Engineer: The target is a lipocalin family protein from Elizabethkingia anophelis: MTGTWKIVKTEIVSGKDKQKVLETKIPNDCEKKSTFEYTADGKYNILQYDYFNGACNIDEQSSISYTYNSTTKKLTIKYSEAEVYEANVEQLTKNKLQALGEYDGDYDKDGTKDYERIYLER

The starting binder is a nanobody, numbered sequentially along its chain: QVQLVESGGGLVQAGGSLRLSCAASRRSLLIRSFAWFRQAPGKEREFVAKILKFTGAQTYGDSVKGRFTISRDNAEYLVYLQMDSLKPEDTAVYYCAARGRRSLVASFGGEYYWGQGTQVTVSS

Backbone model:
């Protein structure tokens, strides 16, 4: 899991079956500069770029605690004792990471929370 | 869904000051930054200032740098824009915005959540 990852694409998937793709998103040239680093000592370092103020600028830079349980495939990202985010790792190879996490919203308006599948490479 | 409500707009003479406030209706782990934008009649929405949620790093548009200050109260999800040395060209509707993300695993882009806007009018 450790290393510096870049996003290839993301998919919004239906919360009902976690398979129906509702939308596919591809990062643009500015967004592609972003890096997402998971370290051996349990830090998750975000360096995220976005276009604003007429240029491609850093839009987030943070360091957060994480844990990964390779038996349960559960990735846990912890901002604080009260603020914890969980995702399921669906694939993890030397150069590919695919994860499924809860999407904050109901994209297809079916009363069930949707999920985002994130495709990372290094 | 995050809802944003601005307040503090009004009429002020050139050289004066105003402080805008923006309140978020709820907290979300997936908000990464807050910003102010403005729009004068017949013009496109213009970036004014941004503050990152976690570092507090600030970015300003060239036309307001040195005169405006963005800040926030982390505990209350309140965002402020202190506007000093106001000019007639600062007259606009000012919008509070929040930049979201869809996941903490990794993300890019994301939706803006917009307030309804508050009018600032600077008379000469």
């Amino acid at each position: 899991m450790t290393g510096t990852w870049k996003i290839v694409k993301t998919e919004i998937v239906s919360g009902k079956d976690k398979q129906k793709v509702l939308e596919t998103k591809i990062p643009n040239d500015c967004e592609k500069k972003s890096t997402f680093e998971y370290t051996a000592d349990g830090k998750y370092n975000i360096l995220q770029y976005d276009y604003f103020n007429g240029a491609c600028n850093i839009d987030e830079q943070s360091s957060i605690s994480y844990t990964y349980n390779s038996t349960t495939k559960k990735l846990t990202i912890k901002y604080s004792e009260a603020e914890v985010y969980e995702a399921n790792v669906e694939q993890l190879t030397k150069n590919k990471l695919q994860a499924l996490g809860e999407y904050d919203g109901d994209y297809d308006k079916d009363g069930t929370k949707d999920y985002e599948r994130i495709y990372l490479e290094r | 869904q995050v809802q944003l409500v601005e307040s503090g707009g009004g009429l002020v003479q050139a050289g004066g000051s105003l402080r805008l406030s923006c309140a978020a209706s709820r907290r979300s782990l997936l908000i990464r930054s807050f910003a102010w934008f403005r729009q004068a009649p017949g013009k496109e929405r213009e970036f004014v200032a941004k503050i990152l949620k976690f570092t507090g790093a600030q970015t300003y548009g060239d036309s307001v740098k040195g005169r405006f200050t963005i800040s926030r109260d982390n505990a209350e999800y309140l965002v402020y824009l202190q506007m000093d040395s106001l000019k007639p060209e600062d007259t606009a509707v000012y919008y509070c915005a929040a930049r979201g993300r869809r996941s903490l695993v990794a993300s890019f882009g994301g939706e803006y959540y917009w307030g309804q806007g508050t009018q600032v009018t600077v008379s000469s």

Analyst: All structures and binding effects here are computed predictions, not experimental findings.

Engineer: The binder's Ser28, in CDR1, has no steady contact with the target. What does S28G do to affinity?

Analyst: It leaves predicted affinity about unchanged. Gly28 only grazes the target's Asp104, so the serine side chain probably contributes little. The starting design remains the incumbent.

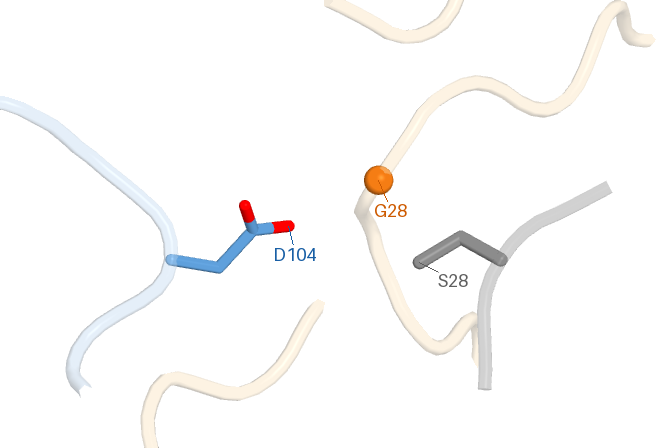
S28G near the target's Asp104, with the old binder overlaid on the new pose, the old side chain gray, the new residue orange and target residues blue. Dashes in these pictures mark polar contacts in a single prediction; the text counts only contacts that most of the models share.

Engineer: Arg32 in CDR1 forms salt bridges with the target's Asp50 and Asp59 and rests against Gln48 and Glu60. Which way does binding move with R32T?

Analyst: Neither way, by the prediction, so the incumbent stays. Threonine keeps only the Glu60 contact, but the binder's Arg99 picks up Asp59, which may compensate.

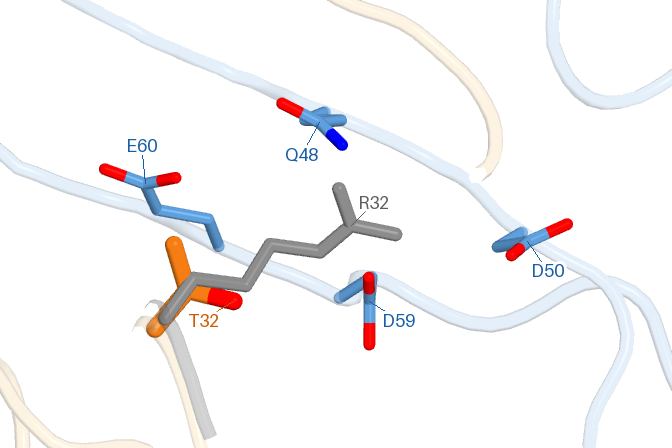
R32T with the target's Gln48, Asp50, Asp59 and Glu60.

Engineer: Phe108 in CDR3 lies against the target's Ile7, Thr10, Lys25, Ile26, Pro27 and Glu31. Is F108N harmful or helpful?

Analyst: It is predicted to be harmful. Asparagine hydrogen-bonds to Thr10 but gives up the packing. A small polar group probably cannot replace a ring covering so much nonpolar surface.

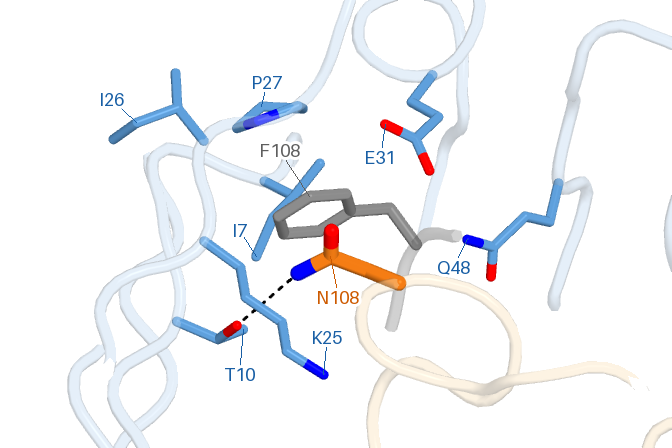
F108N with the target's Ile7, Thr10, Lys25, Ile26, Pro27 and Glu31.

Engineer: Ser33 in CDR1 just brushes the target's Asp59. True or false: S33I changes binding very little.

Analyst: False; modelled binding deteriorates. Isoleucine also just brushes Asp59, so the local contacts don't explain it. The framework's Phe47 and Tyr60 lose the target's Asn53, suggesting that the added bulk shifts the fit.

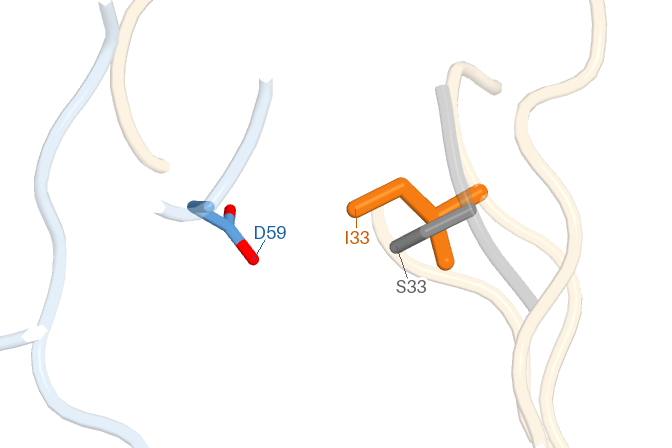
S33I beside the target's Asp59.

Engineer: In CDR3, Arg102 bridges to the target's Glu116 and touches Ile12, Lys25 and Tyr103. Leu104 sits against the target's Tyr79 and Tyr85, its backbone bonded to Tyr44, and Ala106 meets Ile7, Phe36 and Leu120. Would R102L+L104P+A106S leave binding unaffected?

Analyst: No, computed binding would drop. Leu102 still packs but cannot form the salt bridge, Pro104 keeps leucine's contacts, and Ser106 retains only Ile7. Lost charge pairing and nonpolar contact are both plausible causes, though this candidate cannot separate them.

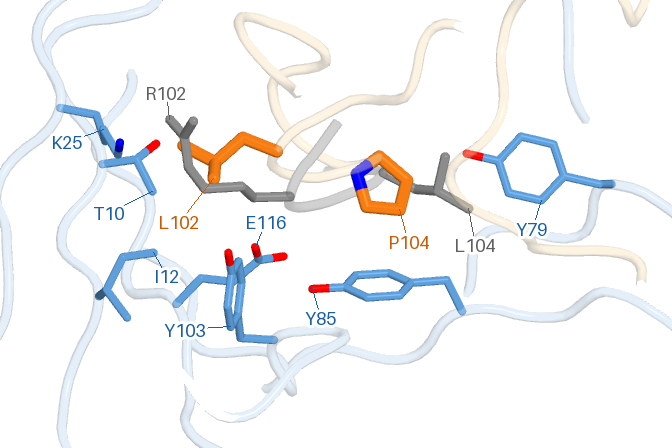
R102L and L104P with target residues including Lys25, Tyr79, Tyr85 and Glu116.

Engineer: Take the binder's Arg102 alone, with its bridge to the target's Glu116. Does the binder attach better after R102S?

Analyst: No, it is expected to attach less well. Serine scarcely reaches the target's Lys25, Tyr103 or Glu116. Arginine's length and charge seem to outweigh any repulsion from Lys25.

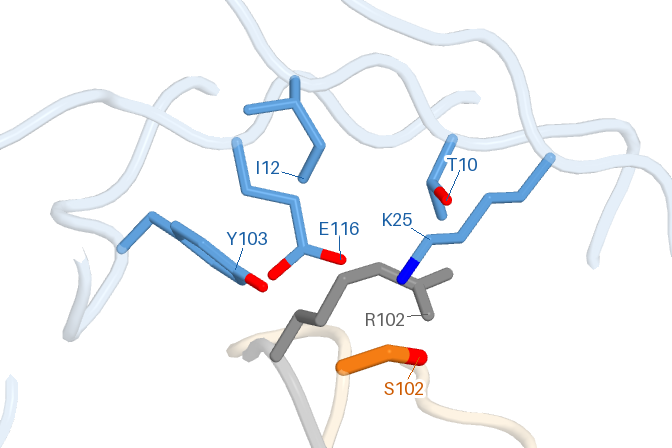
R102S with the target's Thr10, Ile12, Lys25, Tyr103 and Glu116.

Engineer: And the binder's Leu104, against the target's Tyr79 and Tyr85? Tell me what L104P alone does to affinity.

Analyst: It raises predicted affinity, and this candidate becomes the incumbent. Proline still packs against both tyrosines, while the backbone hydrogen bond moves from Tyr44 to Tyr79. The binder's Arg101 also bonds to Tyr79, and Val105 gains the target's Ile77. Proline restricts the backbone and may hold CDR3 in a suitable shape. The earlier triple swap therefore probably suffered from its other changes.

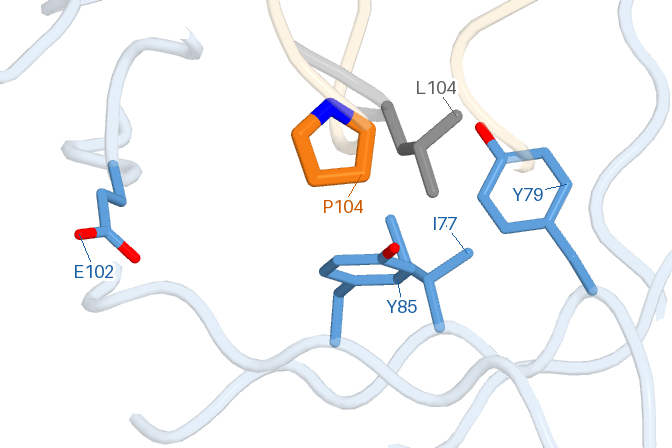
L104P with the target's Ile77, Tyr79, Tyr85 and Glu102.

Engineer: The binder's Arg32 pairs with the target's Asp50 and Asp59, Leu52 in CDR2 leans on Asp59, and Arg99 in CDR3 pairs with Asp50. In which direction does R32N+L52R+R99K take binding?

Analyst: Downward in the prediction, so the L104P design stays. Asn32 hydrogen-bonds to Glu60, Arg52 bonds to the backbone of Ile58 and Asp59, and Lys99 bridges both aspartates. The binder's Thr55 loses the target's Gln61. The new polar contacts may not repay the cost of shedding water, but no single swap can be blamed.

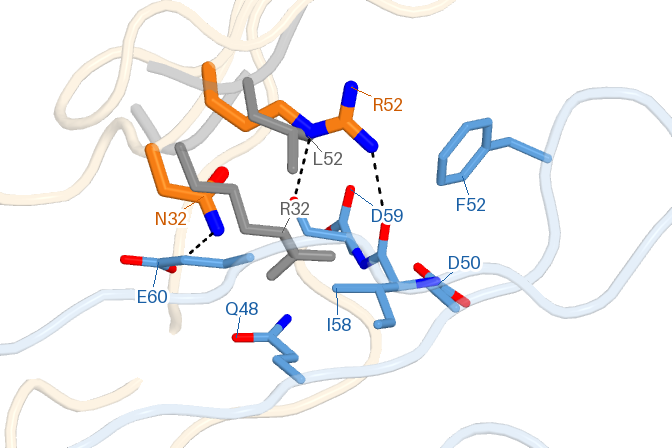
R32N and L52R with target residues including Asp50, Ile58, Asp59 and Glu60.

Engineer: The binder's Arg32 sits by those aspartates, Pro104 by the target's Tyr79 and Tyr85, and Gly109 in CDR3 skims Glu31, Gln48 and Asp50. Does R32T+P104V+G109Y help or harm?

Analyst: It harms the modelled complex. Thr32 makes no steady contact, and Val104 keeps Tyr85 but loses Tyr79. Tyr109 lies against Gln48, Asp50 and Asp59, hydrogen-bonding to the last. Since R32T was neutral earlier, I suspect the loss of proline or the bulk replacing glycine.

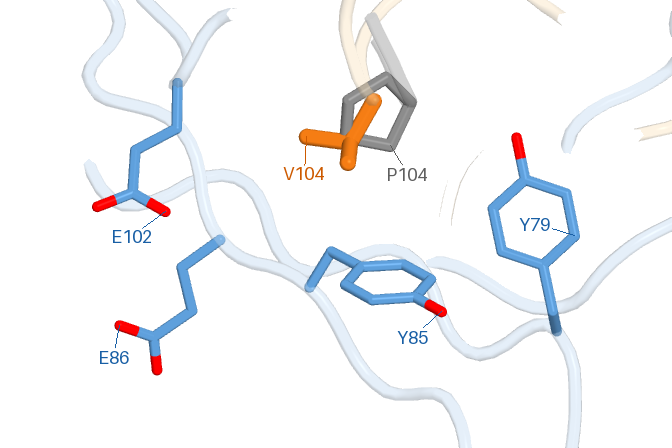
P104V with the target's Tyr79, Tyr85, Glu86 and Glu102.

Engineer: In CDR3, Arg101 engages the target's Glu60 and Tyr79, Arg102 bridges to Glu116, and Phe108 covers the patch around Ile7 and Pro27. True or false: R101Y+R102N+F108R makes little difference.

Analyst: False; predicted binding deteriorates sharply. Tyr101 rests on Tyr79 without the Glu60 bridge, and Asn102 hardly reaches Thr10 or Glu116. Arg108 gains a bridge to Glu31 but brings positive charge close to Lys25. Several losses probably add up.

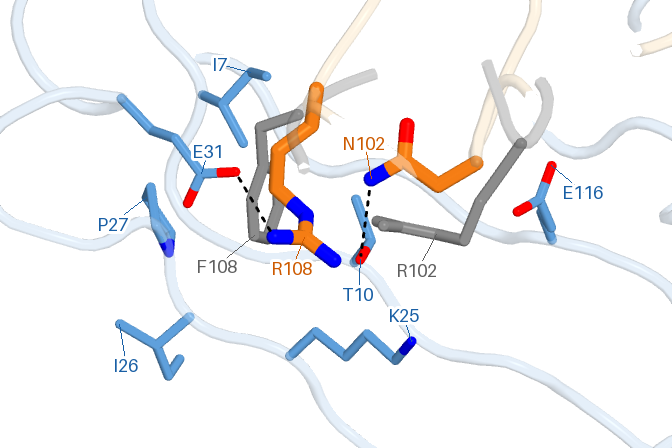
F108R and R102N with target residues including Ile7, Thr10, Lys25, Glu31 and Glu116.

Engineer: The binder's Leu52 touches the target's Asp59, Arg102 sits between Lys25 and Glu116, and Phe108 covers the Ile7 patch. Is binding unaffected by L52H+R102D+F108M?

Analyst: No, it is computed to fall steeply. His52 hydrogen-bonds to Glu60, and Met108 keeps the ring's partners. Asp102 pairs with Lys25 but faces the like charge of Glu116. That reversal is a plausible culprit, though it isn't isolated here.

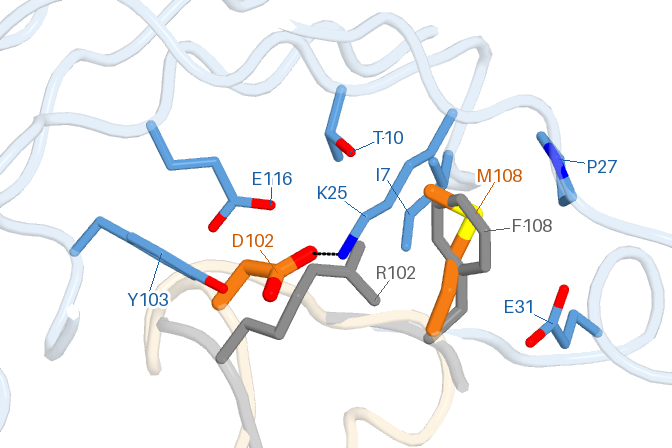
F108M and R102D with target residues including Ile7, Lys25, Pro27 and Glu116.

Engineer: In the incumbent, Phe54 of CDR2 rests on the target's Ser62. Does the binder attach better with F54I?

Analyst: No, it is predicted to attach about as before, and the incumbent stays. Isoleucine touches Ser62, Ile64 and Tyr79, so an aromatic ring seems unnecessary here.

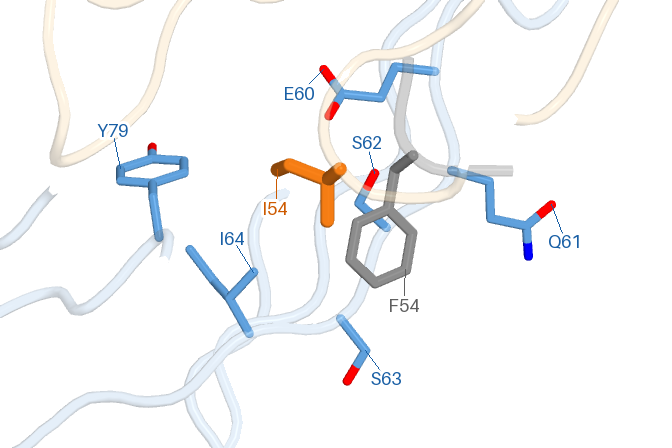
F54I with target residues including Ser62, Ile64 and Tyr79.

Engineer: Back to the binder's Phe108, spanning the target's Ile7, Thr10, Lys25, Ile26, Pro27 and Glu31. What does F108Q do to affinity?

Analyst: It lowers the expected affinity. Glutamine holds on to Ile7 alone. As with asparagine, an amide appears to be a poor substitute for a broad hydrophobic face.

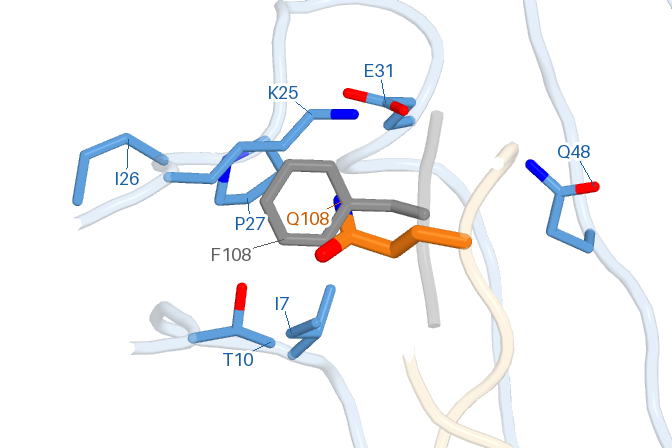
F108Q with the target's Ile7, Thr10, Lys25, Ile26, Pro27 and Glu31.

Engineer: The binder's Leu52 leans on the target's Asp59. Which direction does binding take with L52F?

Analyst: Steeply downward, according to the prediction. The ring touches both Asp59 and Glu60, but the binder's Arg32 loses the target's Gln48 and Asp50, and its Thr59 loses the target's Phe52. The contacts don't fully explain so large a drop. Crowding is possible, and would also fit the candidates carrying arginine or histidine here.

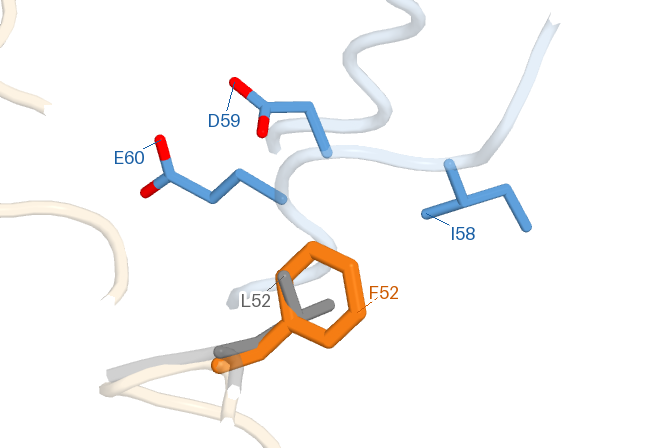
L52F with the target's Ile58, Asp59 and Glu60.

Engineer: In CDR2, Phe54 touches the target's Ser62 and Ala57 has no steady partner. Val105 in CDR3 meets the target's Ile77 and Ile118, its backbone bonded to Tyr44. Is F54Q+A57L+V105L harmful or helpful?

Analyst: Helpful in the prediction, so this candidate becomes the incumbent. Gln54 keeps Ser62, and Leu57 reaches the target's Ile58. Leu105 keeps Tyr44 and Ile118 and now lies against Ala87, Ala99, Leu100 and Gly101. The longer nonpolar side chains probably fill space better, but the credit belongs to the swaps together.

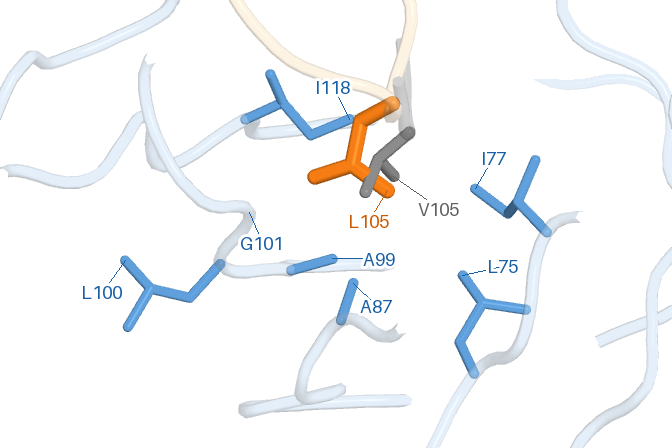
V105L with target residues including Ala87, Ala99, Leu100, Gly101 and Ile118.

Engineer: Which design comes out best overall?

Analyst: The one carrying F54Q+A57L+L104P+V105L, predicted to bind far better than the start, with a confidently modelled interface: QVQLVESGGGLVQAGGSLRLSCAASRRSLLIRSFAWFRQAPGKEREFVAKILKQTGLQTYGDSVKGRFTISRDNAEYLVYLQMDSLKPEDTAVYYCAARGRRSPLASFGGEYYWGQGTQVTVSS

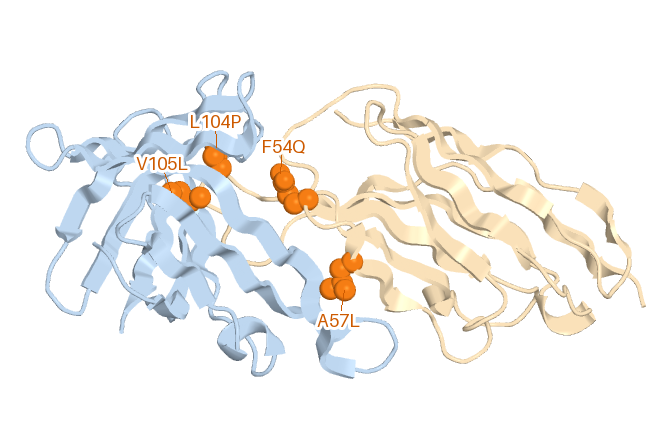
The final complex, with the target pale blue, the binder pale orange and side chains that differ from the start as orange spheres.

Engineer: So what does this target want from a binder?

Analyst: The predictions favor a CDR3 that combines nonpolar packing with well-placed positive charge. That means Phe108 over the target's Ile7, Ile26 and Pro27, Pro104 by Tyr79 and Tyr85, and a long Arg102 within reach of Glu116 or, in the final design, Glu23. Leucines at binder positions 105 and 57 suit the surfaces around the target's Ala99 and Ile58, although their support is shared.

The binder's Arg32, Lys50, Arg99 and Arg101 complement the target's acidic Asp50, Asp59 and Glu60, though Arg32 appears replaceable. Binder positions 28 and 54 also look tolerant. The predictions argue against polar side chains at 108, shortening or reversing the charge at 102, isoleucine at 33, and anything bulkier than leucine at 52.